Matching side chains to a mixed polar and hydrophobic site on SufE

A binder for this site had to satisfy several kinds of chemistry at once. The target was SufE from Actinobacillus delphinicola, a member of a protein family that helps supply sulfur for iron-sulfur clusters. On one side of the site, a helix presented greasy Phe74 and Leu77 right beside acidic Glu78 and Glu79. On another, strands offered Gln59, Phe60 and Lys61. Between them ran loops, including Asn81 and Gly82, whose exposed backbone could accept or donate hydrogen bonds. A side chain that suited one patch could be wrong for its neighbor a few ångströms away.

The binder was a nanobody, a single antibody domain that reaches its target mainly through three loops, CDR1, CDR2 and CDR3. No one measured binding here: the structures and the effects of mutations were all computed by a structure prediction model. Residues are numbered sequentially along each chain shown, not by an antibody scheme.

Target sequence: MLKEKLQNATNWQERFRLLIQASKNLPIPSEQEREEMEEIHGCEARLWWQMEKNATGLQFKAYSEARIMNGILFLLLEELNGMPLSAIKTFSLDSFFEKNGILQNLSQTRRLGLKEIEKRLQQAEYC
Starting nanobody sequence: QVQLVESGGGLVQAGGSLRLSCAASGIISSITYYAWYRQDPGKQRALVARIKSSGSTDYDDSVKGRFTISRDNAKNTVHLQMNSLKPEDTAVYYCNAWSLPYNRNYWGQGTQVTVSS

Computed backbone of the complex, before any changes:
């Protein structure tokens, strides 16, 4: 849904608007839920990440204090959840964000946070 | 928030076919993926097939080439076409939906599929 809208958009201003609107649909974790999540450091805004194994497979959760990052996280989680483990381990964030017209407009600090997420995806078998 | 109702199960001879249907209602625009699970007596539910809102699909190895998951957005239904059925395909089949915005799984009541030799 969001992915299709982003791919049909013609400029960054439209994509930015779509991402900000999508950020409103990302679940906000409670303080107790954040205690169970990993905080990823080195980002300008705080960023939380979690991978869980449950009866329906792998489930990913993420949250940031920055609205535009929450739109990017919503896009990412919409893609990752429901993927088989083998696809998750080989998932390329750069390729994905390029296809969605986002990569060229990511700040360095946002790229660092997303790179940390990519490392955790590659290590899913260990958890 | 979301209700799922399965239909199409029943008794069929080995080598035969069945088409399971799942009607979804409620706040279905938020659904990230639909799936079919099976449950054998005394076991946990196991994934059979999954279809994302993008249309991409994923299958358990035991059903690849025999089962096809599809969705009809106009009717808000999800289907599992089950071909070349084997006795080991006998199970209760459940429709499942997952919503990222609500962080919730929804389940149907299940439909029995029995494949006789």
């Amino acid at each position: 849904m969001l992915k299709e809208k982003l791919q049909n958009a013609t400029n960054w201003q439209e994509r930015f608007r779509l991402l900000i609107q999508a950020s409103k649909n990302l679940p906000i974790p409670s303080e107790q839920e954040r205690e169970e999540m990993e905080e990823i450091h080195g980002c300008e805004a705080r960023l939380w990440w979690q991978m869980e194994k449950n009866a329906t497979g792998l489930q990913f959760k993420a949250y940031s204090e920055a609205r535009i990052m929450n739109g990017i996280l919503f896009l990412l989680l919409e893609e990752l959840n429901g993927m088989p483990l083998s696809a998750i381990k080989t998932f390329s964030l750069d390729s994905f964000f390029e296809k969605n017209g986002i990569l060229q407009n990511l700040s360095q600090t946002r790229r660092l946070g997303l790179k940390e997420i990519e490392k955790r995806l590659q290590q899913a078998e260990y958890c | 928030q979301v209700q799922l109702v399965e239909s199409g199960g029943g008794l069929v001879q080995a080598g035969g076919s069945l088409r399971l249907s799942c009607a979804a209602s409620g706040i279905i625009s938020s659904i990230t993926y639909y799936a079919w699970y099976r449950q054998d007596p005394g076991k946990q539910r196991a994934l059979v097939a999954r279809i994302k809102s993008s249309g991409s699909t994923d299958y358990d190895d035991s059903v690849k080439g025999r089962f096809t998951i599809s969705r009809d957005n106009a009717k808000n239904t999800v289907h599992l076409q089950m071909n070349s059925l084997k006795p080991e395909d006998t199970a209760v089949y459940y429709c499942n939906a997952w919503s990222l915005p609500y962080n919730r799984n929804y389940w149907g009541q299940g439909t029995q599929v029995t494949v006789s030799s």

In the starting model, Leu100 and Pro101 of CDR3 covered Phe74, while Arg50 and Lys52 of CDR2 made hydrogen bonds to the target's backbone. Trp98 of CDR3 lay against Gln59 and Asn81. This was the first baseline, and each design below was compared with the baseline of its moment.

The first design carried Trp98Phe in CDR3. It was predicted to bind better than the baseline and replaced it. Trp98 had touched the target's Gln59 and Asn81; Phe98 kept an aromatic face on Asn81. The listed contacts did not grow, so they do not explain the gain, though a smaller ring may have fitted more easily.

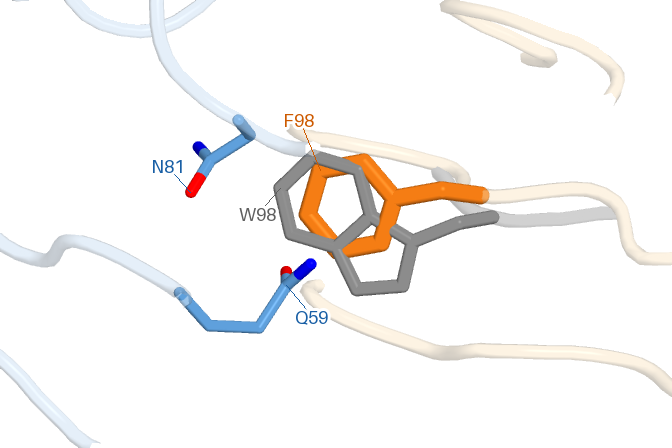
Close-up of Trp98Phe near the target's Gln59 and Asn81, with the old side chain in gray, the new one in orange and the target's residues in blue. In every panel, a dashed line is a polar contact in that particular model; the text goes by what most predictions agree on, which may be fewer bonds.

The next design tested Ser54Tyr in CDR2, at the edge of the interface. Predicted binding was essentially unchanged, and the baseline stayed. Ser54 had touched the target's Met1; Tyr54 touched Met1 and Glu4, but neighboring Ser53 lost its own contact with Met1. The gain and the loss may have roughly cancelled.

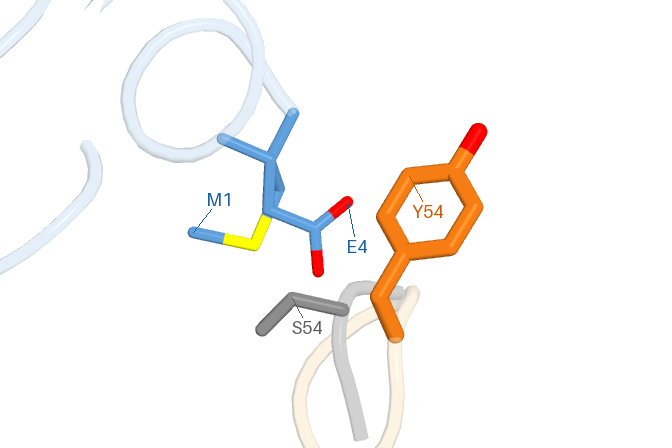
Close-up of Ser54Tyr near the target's Met1 and Glu4.

Asn103Lys, in CDR3, was predicted to be strongly deleterious, so it was not kept. Asn103 had sat loosely near the target's Pro27 and Lys61. Lys103 gained a salt bridge with Glu33, yet Pro101 lost its contact with Asn25. A second positive charge in the neighborhood of Lys61 was probably unwelcome, and one new salt bridge did not make up for it.

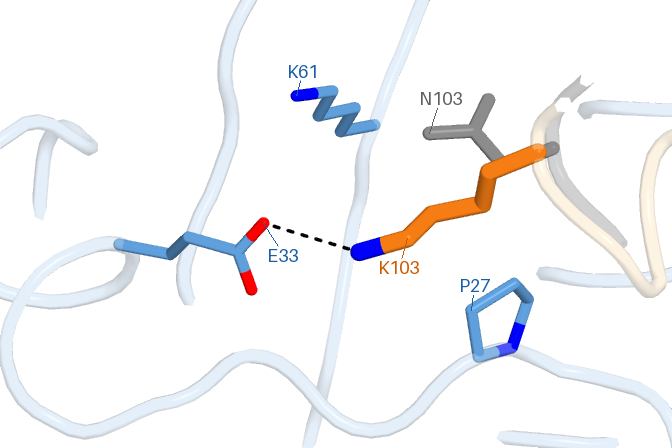
Close-up of Asn103Lys near the target's Pro27, Glu33 and Lys61.

Two mutations came together in the following design: Asp58Thr in CDR2 and Pro101Arg in CDR3. The pair was predicted to stabilize the complex, and both mutations entered the baseline. Residue 58 stayed against the target's Pro84. At 101, proline's contacts with Asn25 and Phe74 gave way to a hydrogen bond and contact with Asn25. Elsewhere, Thr32 gained a hydrogen bond to Glu78, while Lys52 exchanged a salt bridge with Glu79 for a hydrogen bond to the backbone of Asn81. Arginine's polar side chain plausibly suited Asn25, but the pair was not separated, so neither mutation can claim the gain.

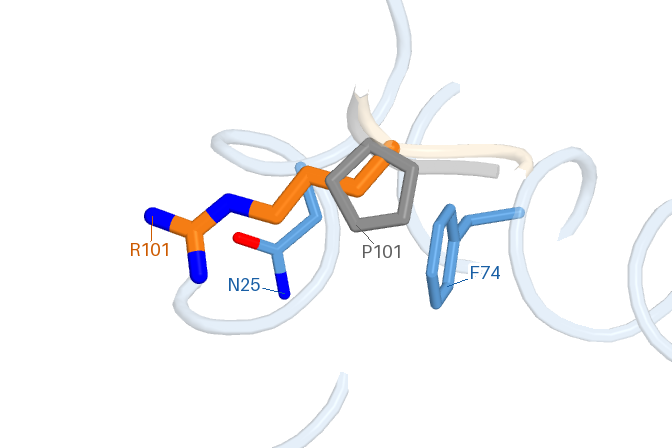
Close-up of Pro101Arg near the target's Asn25 and Phe74.

Arg101Ile then returned a nonpolar side chain to position 101. This was a far poorer predicted binder, and Arg101 was retained. Ile101 touched both Asn25 and Phe74, but the hydrogen bond to Asn25 was gone, as was the one from Thr32 to Glu78. Isoleucine's side chain cannot hydrogen bond, which may have cost more than its contact with Phe74 returned.

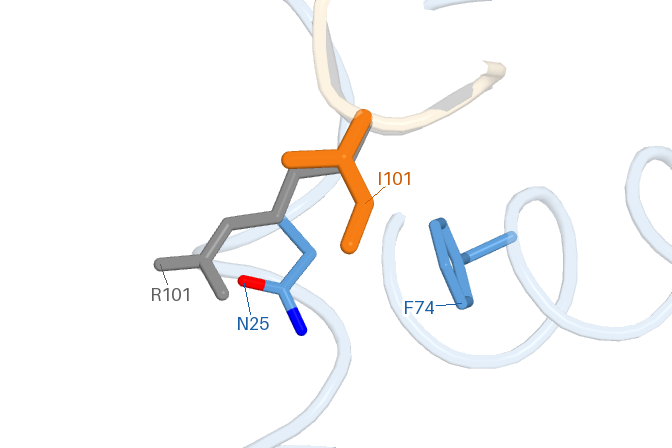
Close-up of Arg101Ile near the target's Asn25 and Phe74.

Another design combined Thr32Lys in CDR1 with Asn105His in CDR3. Predicted binding was greatly reduced, and the baseline stood. Before the change, Thr32 had met the target's Glu78 and Asn105 had rested on Thr56; afterward, the model no longer placed the nanobody reliably. A lysine near Glu78 looks reasonable on charge alone, so charge does not account for the loss, and the two mutations cannot be told apart.

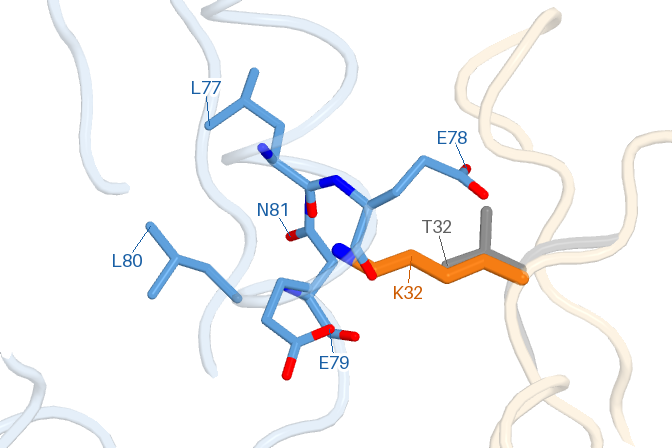
Close-up of Thr32Lys laid onto the earlier design's pose, near the target's Leu77, Glu78, Glu79, Leu80 and Asn81.

Arg101Lys exchanged one positively charged side chain for another. It was predicted to be neutral, and the baseline kept its arginine. Lys101 preserved both the hydrogen bond and the contact with the target's Asn25. Together with the isoleucine result, this suggests that a long side chain able to hydrogen bond mattered more than arginine itself.

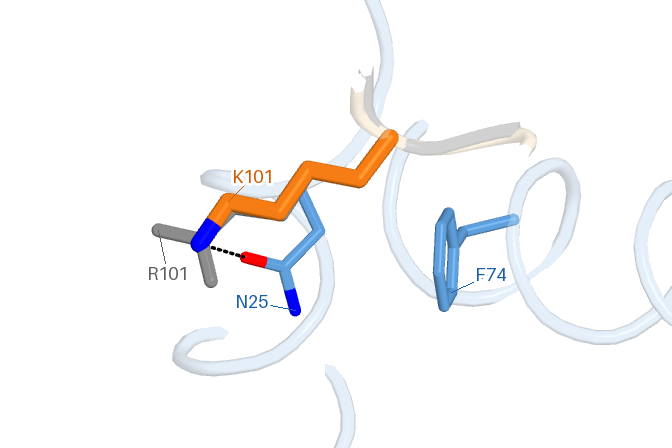
Close-up of Arg101Lys near the target's Asn25 and Phe74.

Phe98Ser removed the aromatic ring at position 98. The mutation was predicted to destabilize the complex severely, and Phe98 remained. In the baseline, that ring touched Gln59 and Asn81; with serine, the model gave no dependable arrangement of the two proteins. Serine is small and polar, so it probably left much of this contact surface uncovered.

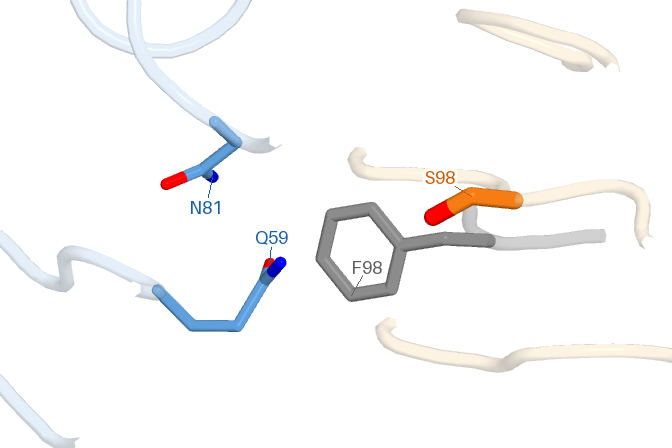
Close-up of Phe98Ser near the target's Gln59 and Asn81.

Thr32Ile in CDR1 and Thr58Ser in CDR2 were tried together. The double mutant was predicted to bind about as well as the baseline, which did not change. Ile32 still touched the target's Glu78 but gave up the hydrogen bond, and Ser58 lost steady contact with Pro84. Those interactions were perhaps dispensable, although two opposing effects could also have balanced.

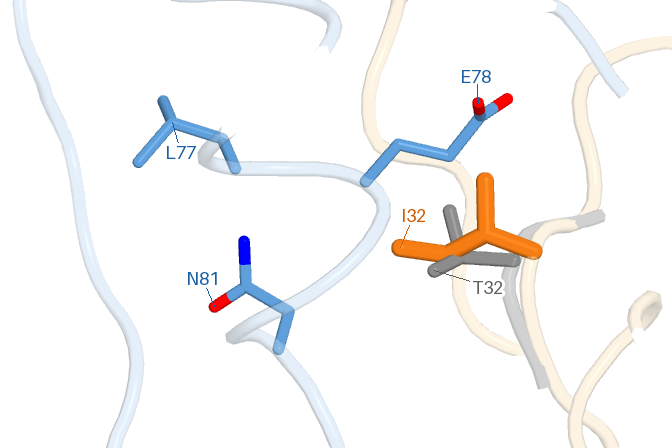
Close-up of Thr32Ile near the target's Leu77, Glu78 and Asn81.

Phe98Tyr added a hydroxyl group to the ring at position 98. Predicted binding was unchanged, and phenylalanine stayed in the baseline. Both side chains touched Gln59 and Asn81, and the hydroxyl brought no listed hydrogen bond. The aromatic ring was probably the feature that counted.

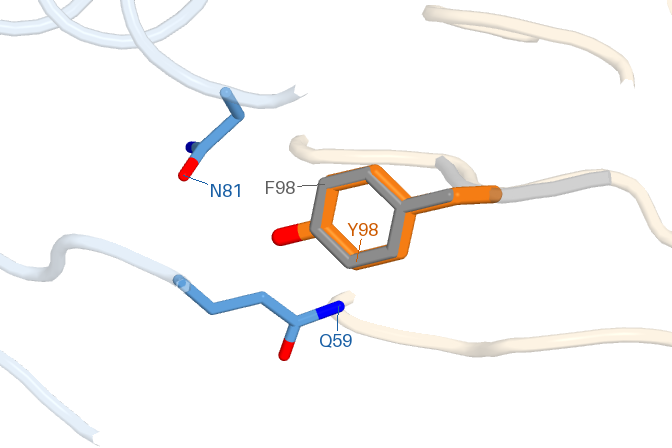
Close-up of Phe98Tyr near the target's Gln59 and Asn81.

In CDR2, Lys52Leu was predicted to be strongly deleterious, and Lys52 was kept. The lysine side chain had made hydrogen bonds to the backbone of Glu78, Glu79 and Asn81. Leu52 touched Gly82 instead. A leucine side chain cannot form hydrogen bonds, so losing that polar network is a likely reason for the drop.

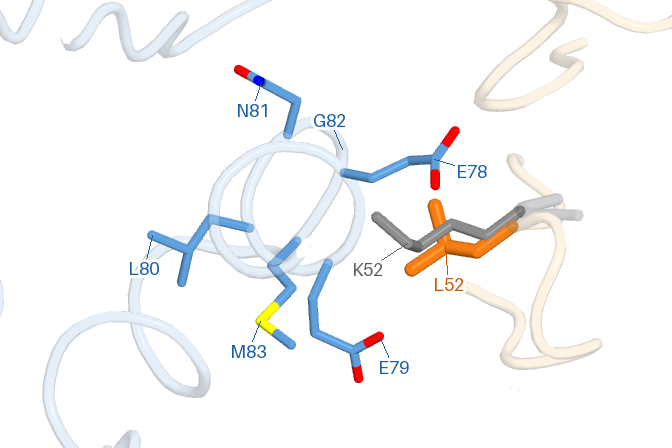
Close-up of Lys52Leu near the target's Glu78, Glu79, Leu80, Asn81, Gly82 and Met83.

Leu100Ile and Asn105Asp, both in CDR3, formed the next pair. Together they made a much poorer predicted binder, and neither was adopted. Leu100 had covered Phe74, Leu77 and Glu78, while Asn105 had touched Thr56; the model then lost a reliable placement. Both replacements were close in size to the originals, and the contacts do not show which one did the damage.

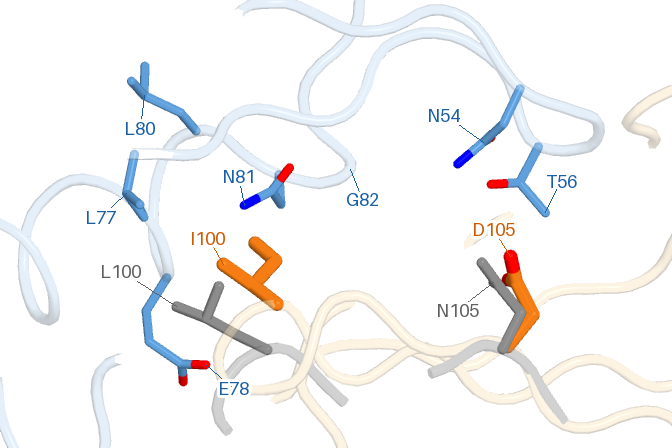
Close-up of Leu100Ile and Asn105Asp laid onto the earlier design's pose, near target residues including Thr56, Leu77 and Glu78.

Asn103Phe brought an aromatic ring to the position where lysine had been tried. It was predicted to bind better, and it joined the baseline. Asn103 had barely engaged the target, whereas Phe103 lay against Glu52, Gln59, Phe60 and Lys61. Thr32 lost its contacts with Glu78, yet the design still improved. The broad nonpolar ring probably suited this strand surface, Phe60 above all.

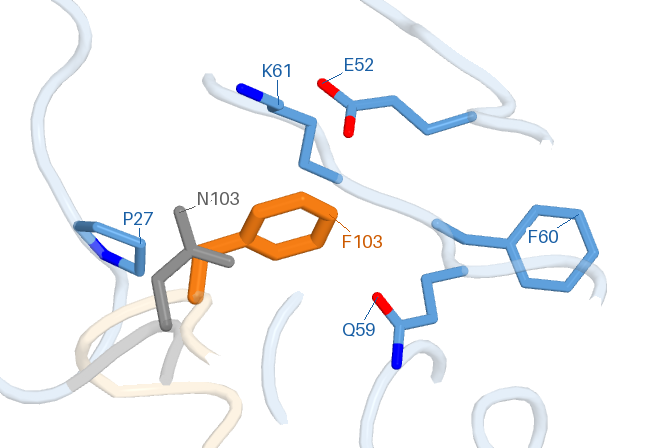
Close-up of Asn103Phe near the target's Pro27, Glu52, Gln59, Phe60 and Lys61.

Asn96Tyr, also in CDR3, was predicted to destabilize the complex strongly, and the baseline held. Asn96 had lain only near Thr56. Tyr96 touched Thr56 and gained a hydrogen bond to Gln59, but Tyr33 lost its own bond to Gln59 and Arg50 lost one to the backbone of Thr56. The larger side chain may have disturbed neighbors that were already well placed.

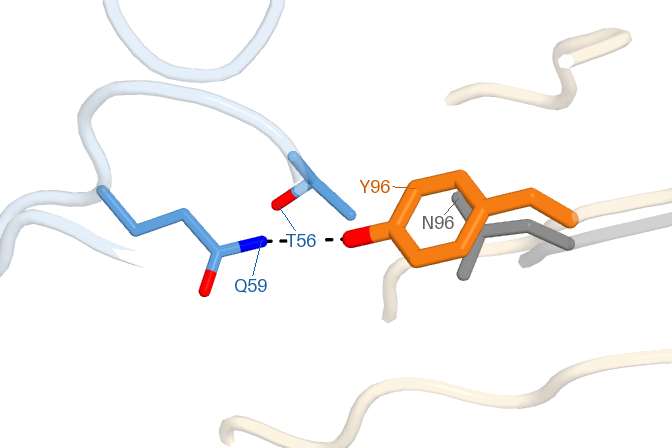
Close-up of Asn96Tyr near the target's Thr56 and Gln59.

Phe98Lys put a charge where the ring had been. Predicted binding was far worse, and the baseline was left as it was. Phe98's contacts with Gln59 and Asn81 had no dependable replacement in the model. Lysine is long enough to reach, but it lacks an aromatic face, which fits the serine and tyrosine results.

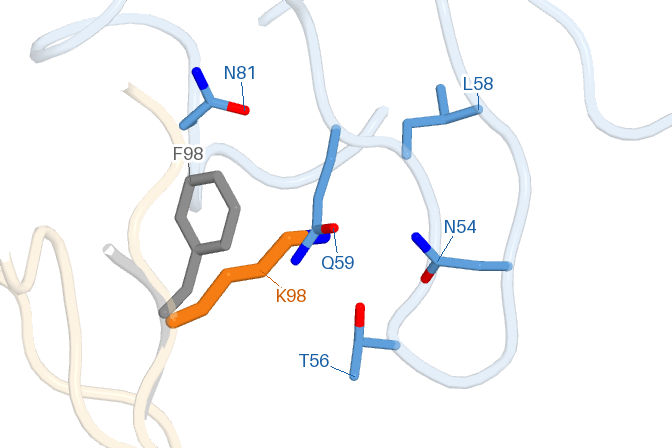
Close-up of Phe98Lys laid onto the earlier design's pose, near the target's Asn54, Thr56, Leu58, Gln59 and Asn81.

Tyr33Glu in CDR1 was paired with Leu100His in CDR3. The pair was predicted to be severely deleterious, and both original residues stayed. Tyr33 had hydrogen bonded to Gln59 and touched Asn81 and Gly82; Leu100 had covered Phe74, Leu77 and Glu78. No reliable placement survived. Histidine is a more polar partner for that greasy patch, but the loss cannot be assigned to either mutation.

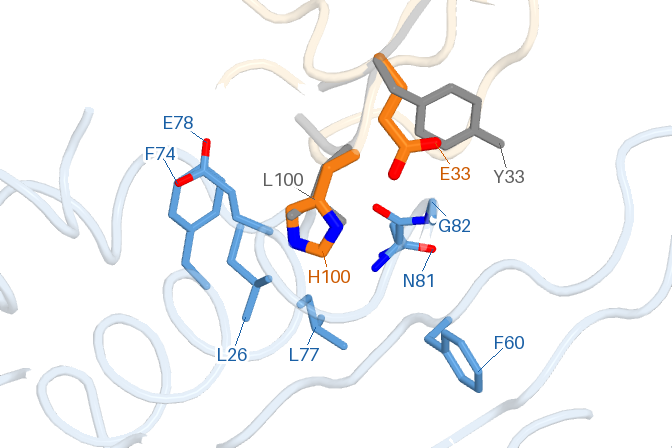
Close-up of Tyr33Glu and Leu100His laid onto the earlier design's pose, near target residues including Phe74, Leu77, Asn81 and Gly82.

Asn105Tyr changed position 105 alone. It was predicted to bind far worse, so Asn105 was retained. In the baseline, Asn105 made a hydrogen bond to the target's Gln59; with tyrosine, the model no longer settled on a dependable placement. The much larger side chain was probably hard to accommodate there.

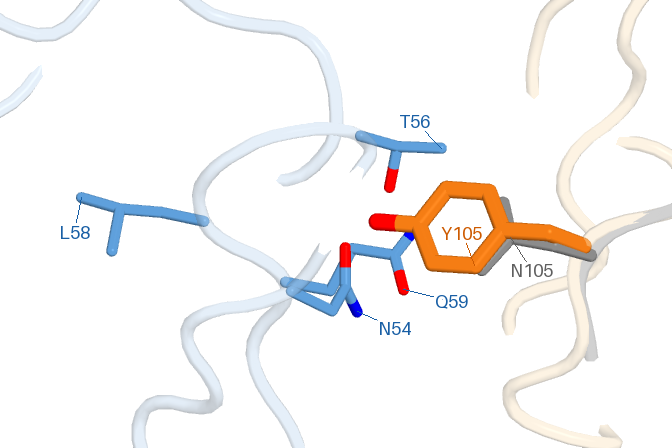
Close-up of Asn105Tyr laid onto the earlier design's pose, near the target's Asn54, Thr56, Leu58 and Gln59.

The best design overall therefore carried Trp98Phe, Asp58Thr, Pro101Arg and Asn103Phe, and it was predicted to bind far better than the starting nanobody.

Final nanobody sequence: QVQLVESGGGLVQAGGSLRLSCAASGIISSITYYAWYRQDPGKQRALVARIKSSGSTTYDDSVKGRFTISRDNAKNTVHLQMNSLKPEDTAVYYCNAFSLRYFRNYWGQGTQVTVSS

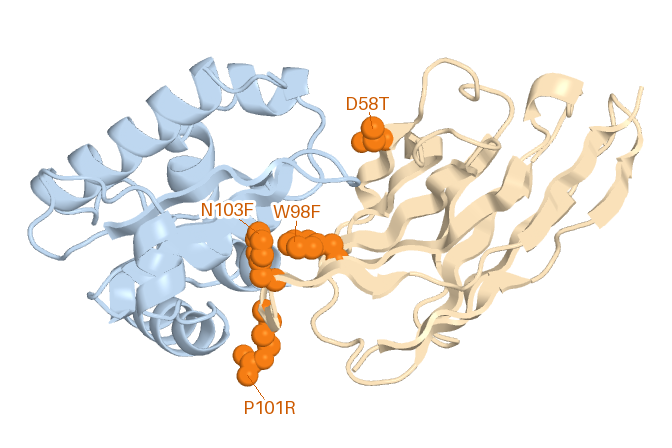
The whole final complex, with the target in pale blue, the nanobody in pale orange and the side chains that differ from the start as orange spheres.

What did this target want from a binder? The predictions favored an aromatic side chain at 98, facing Gln59 and Asn81: phenylalanine and tyrosine served equally well, while serine and lysine failed. They also favored phenylalanine at 103, against Glu52, Gln59, Phe60 and Lys61, and disfavored lysine there. Lys52 was worth keeping for its hydrogen bonds to the target's backbone. At 101, near Asn25, arginine and lysine were interchangeable and isoleucine was poor, although arginine's hydrogen bond was no longer listed in the final model, where only contact remained.

Asparagine was the safer choice at 96 and 105, since tyrosine was strongly disfavored at both. Leu100 on the Phe74 and Leu77 patch, and Tyr33 beside Asn81 and Gly82, looked important from their contacts, but they were changed only alongside other residues, so that advice is tentative. Position 54 tolerated tyrosine without benefit, and the contacts of residues 32 and 58 seemed dispensable. The broader lesson is to match each patch separately, and to check that a new contact does not cost an established one.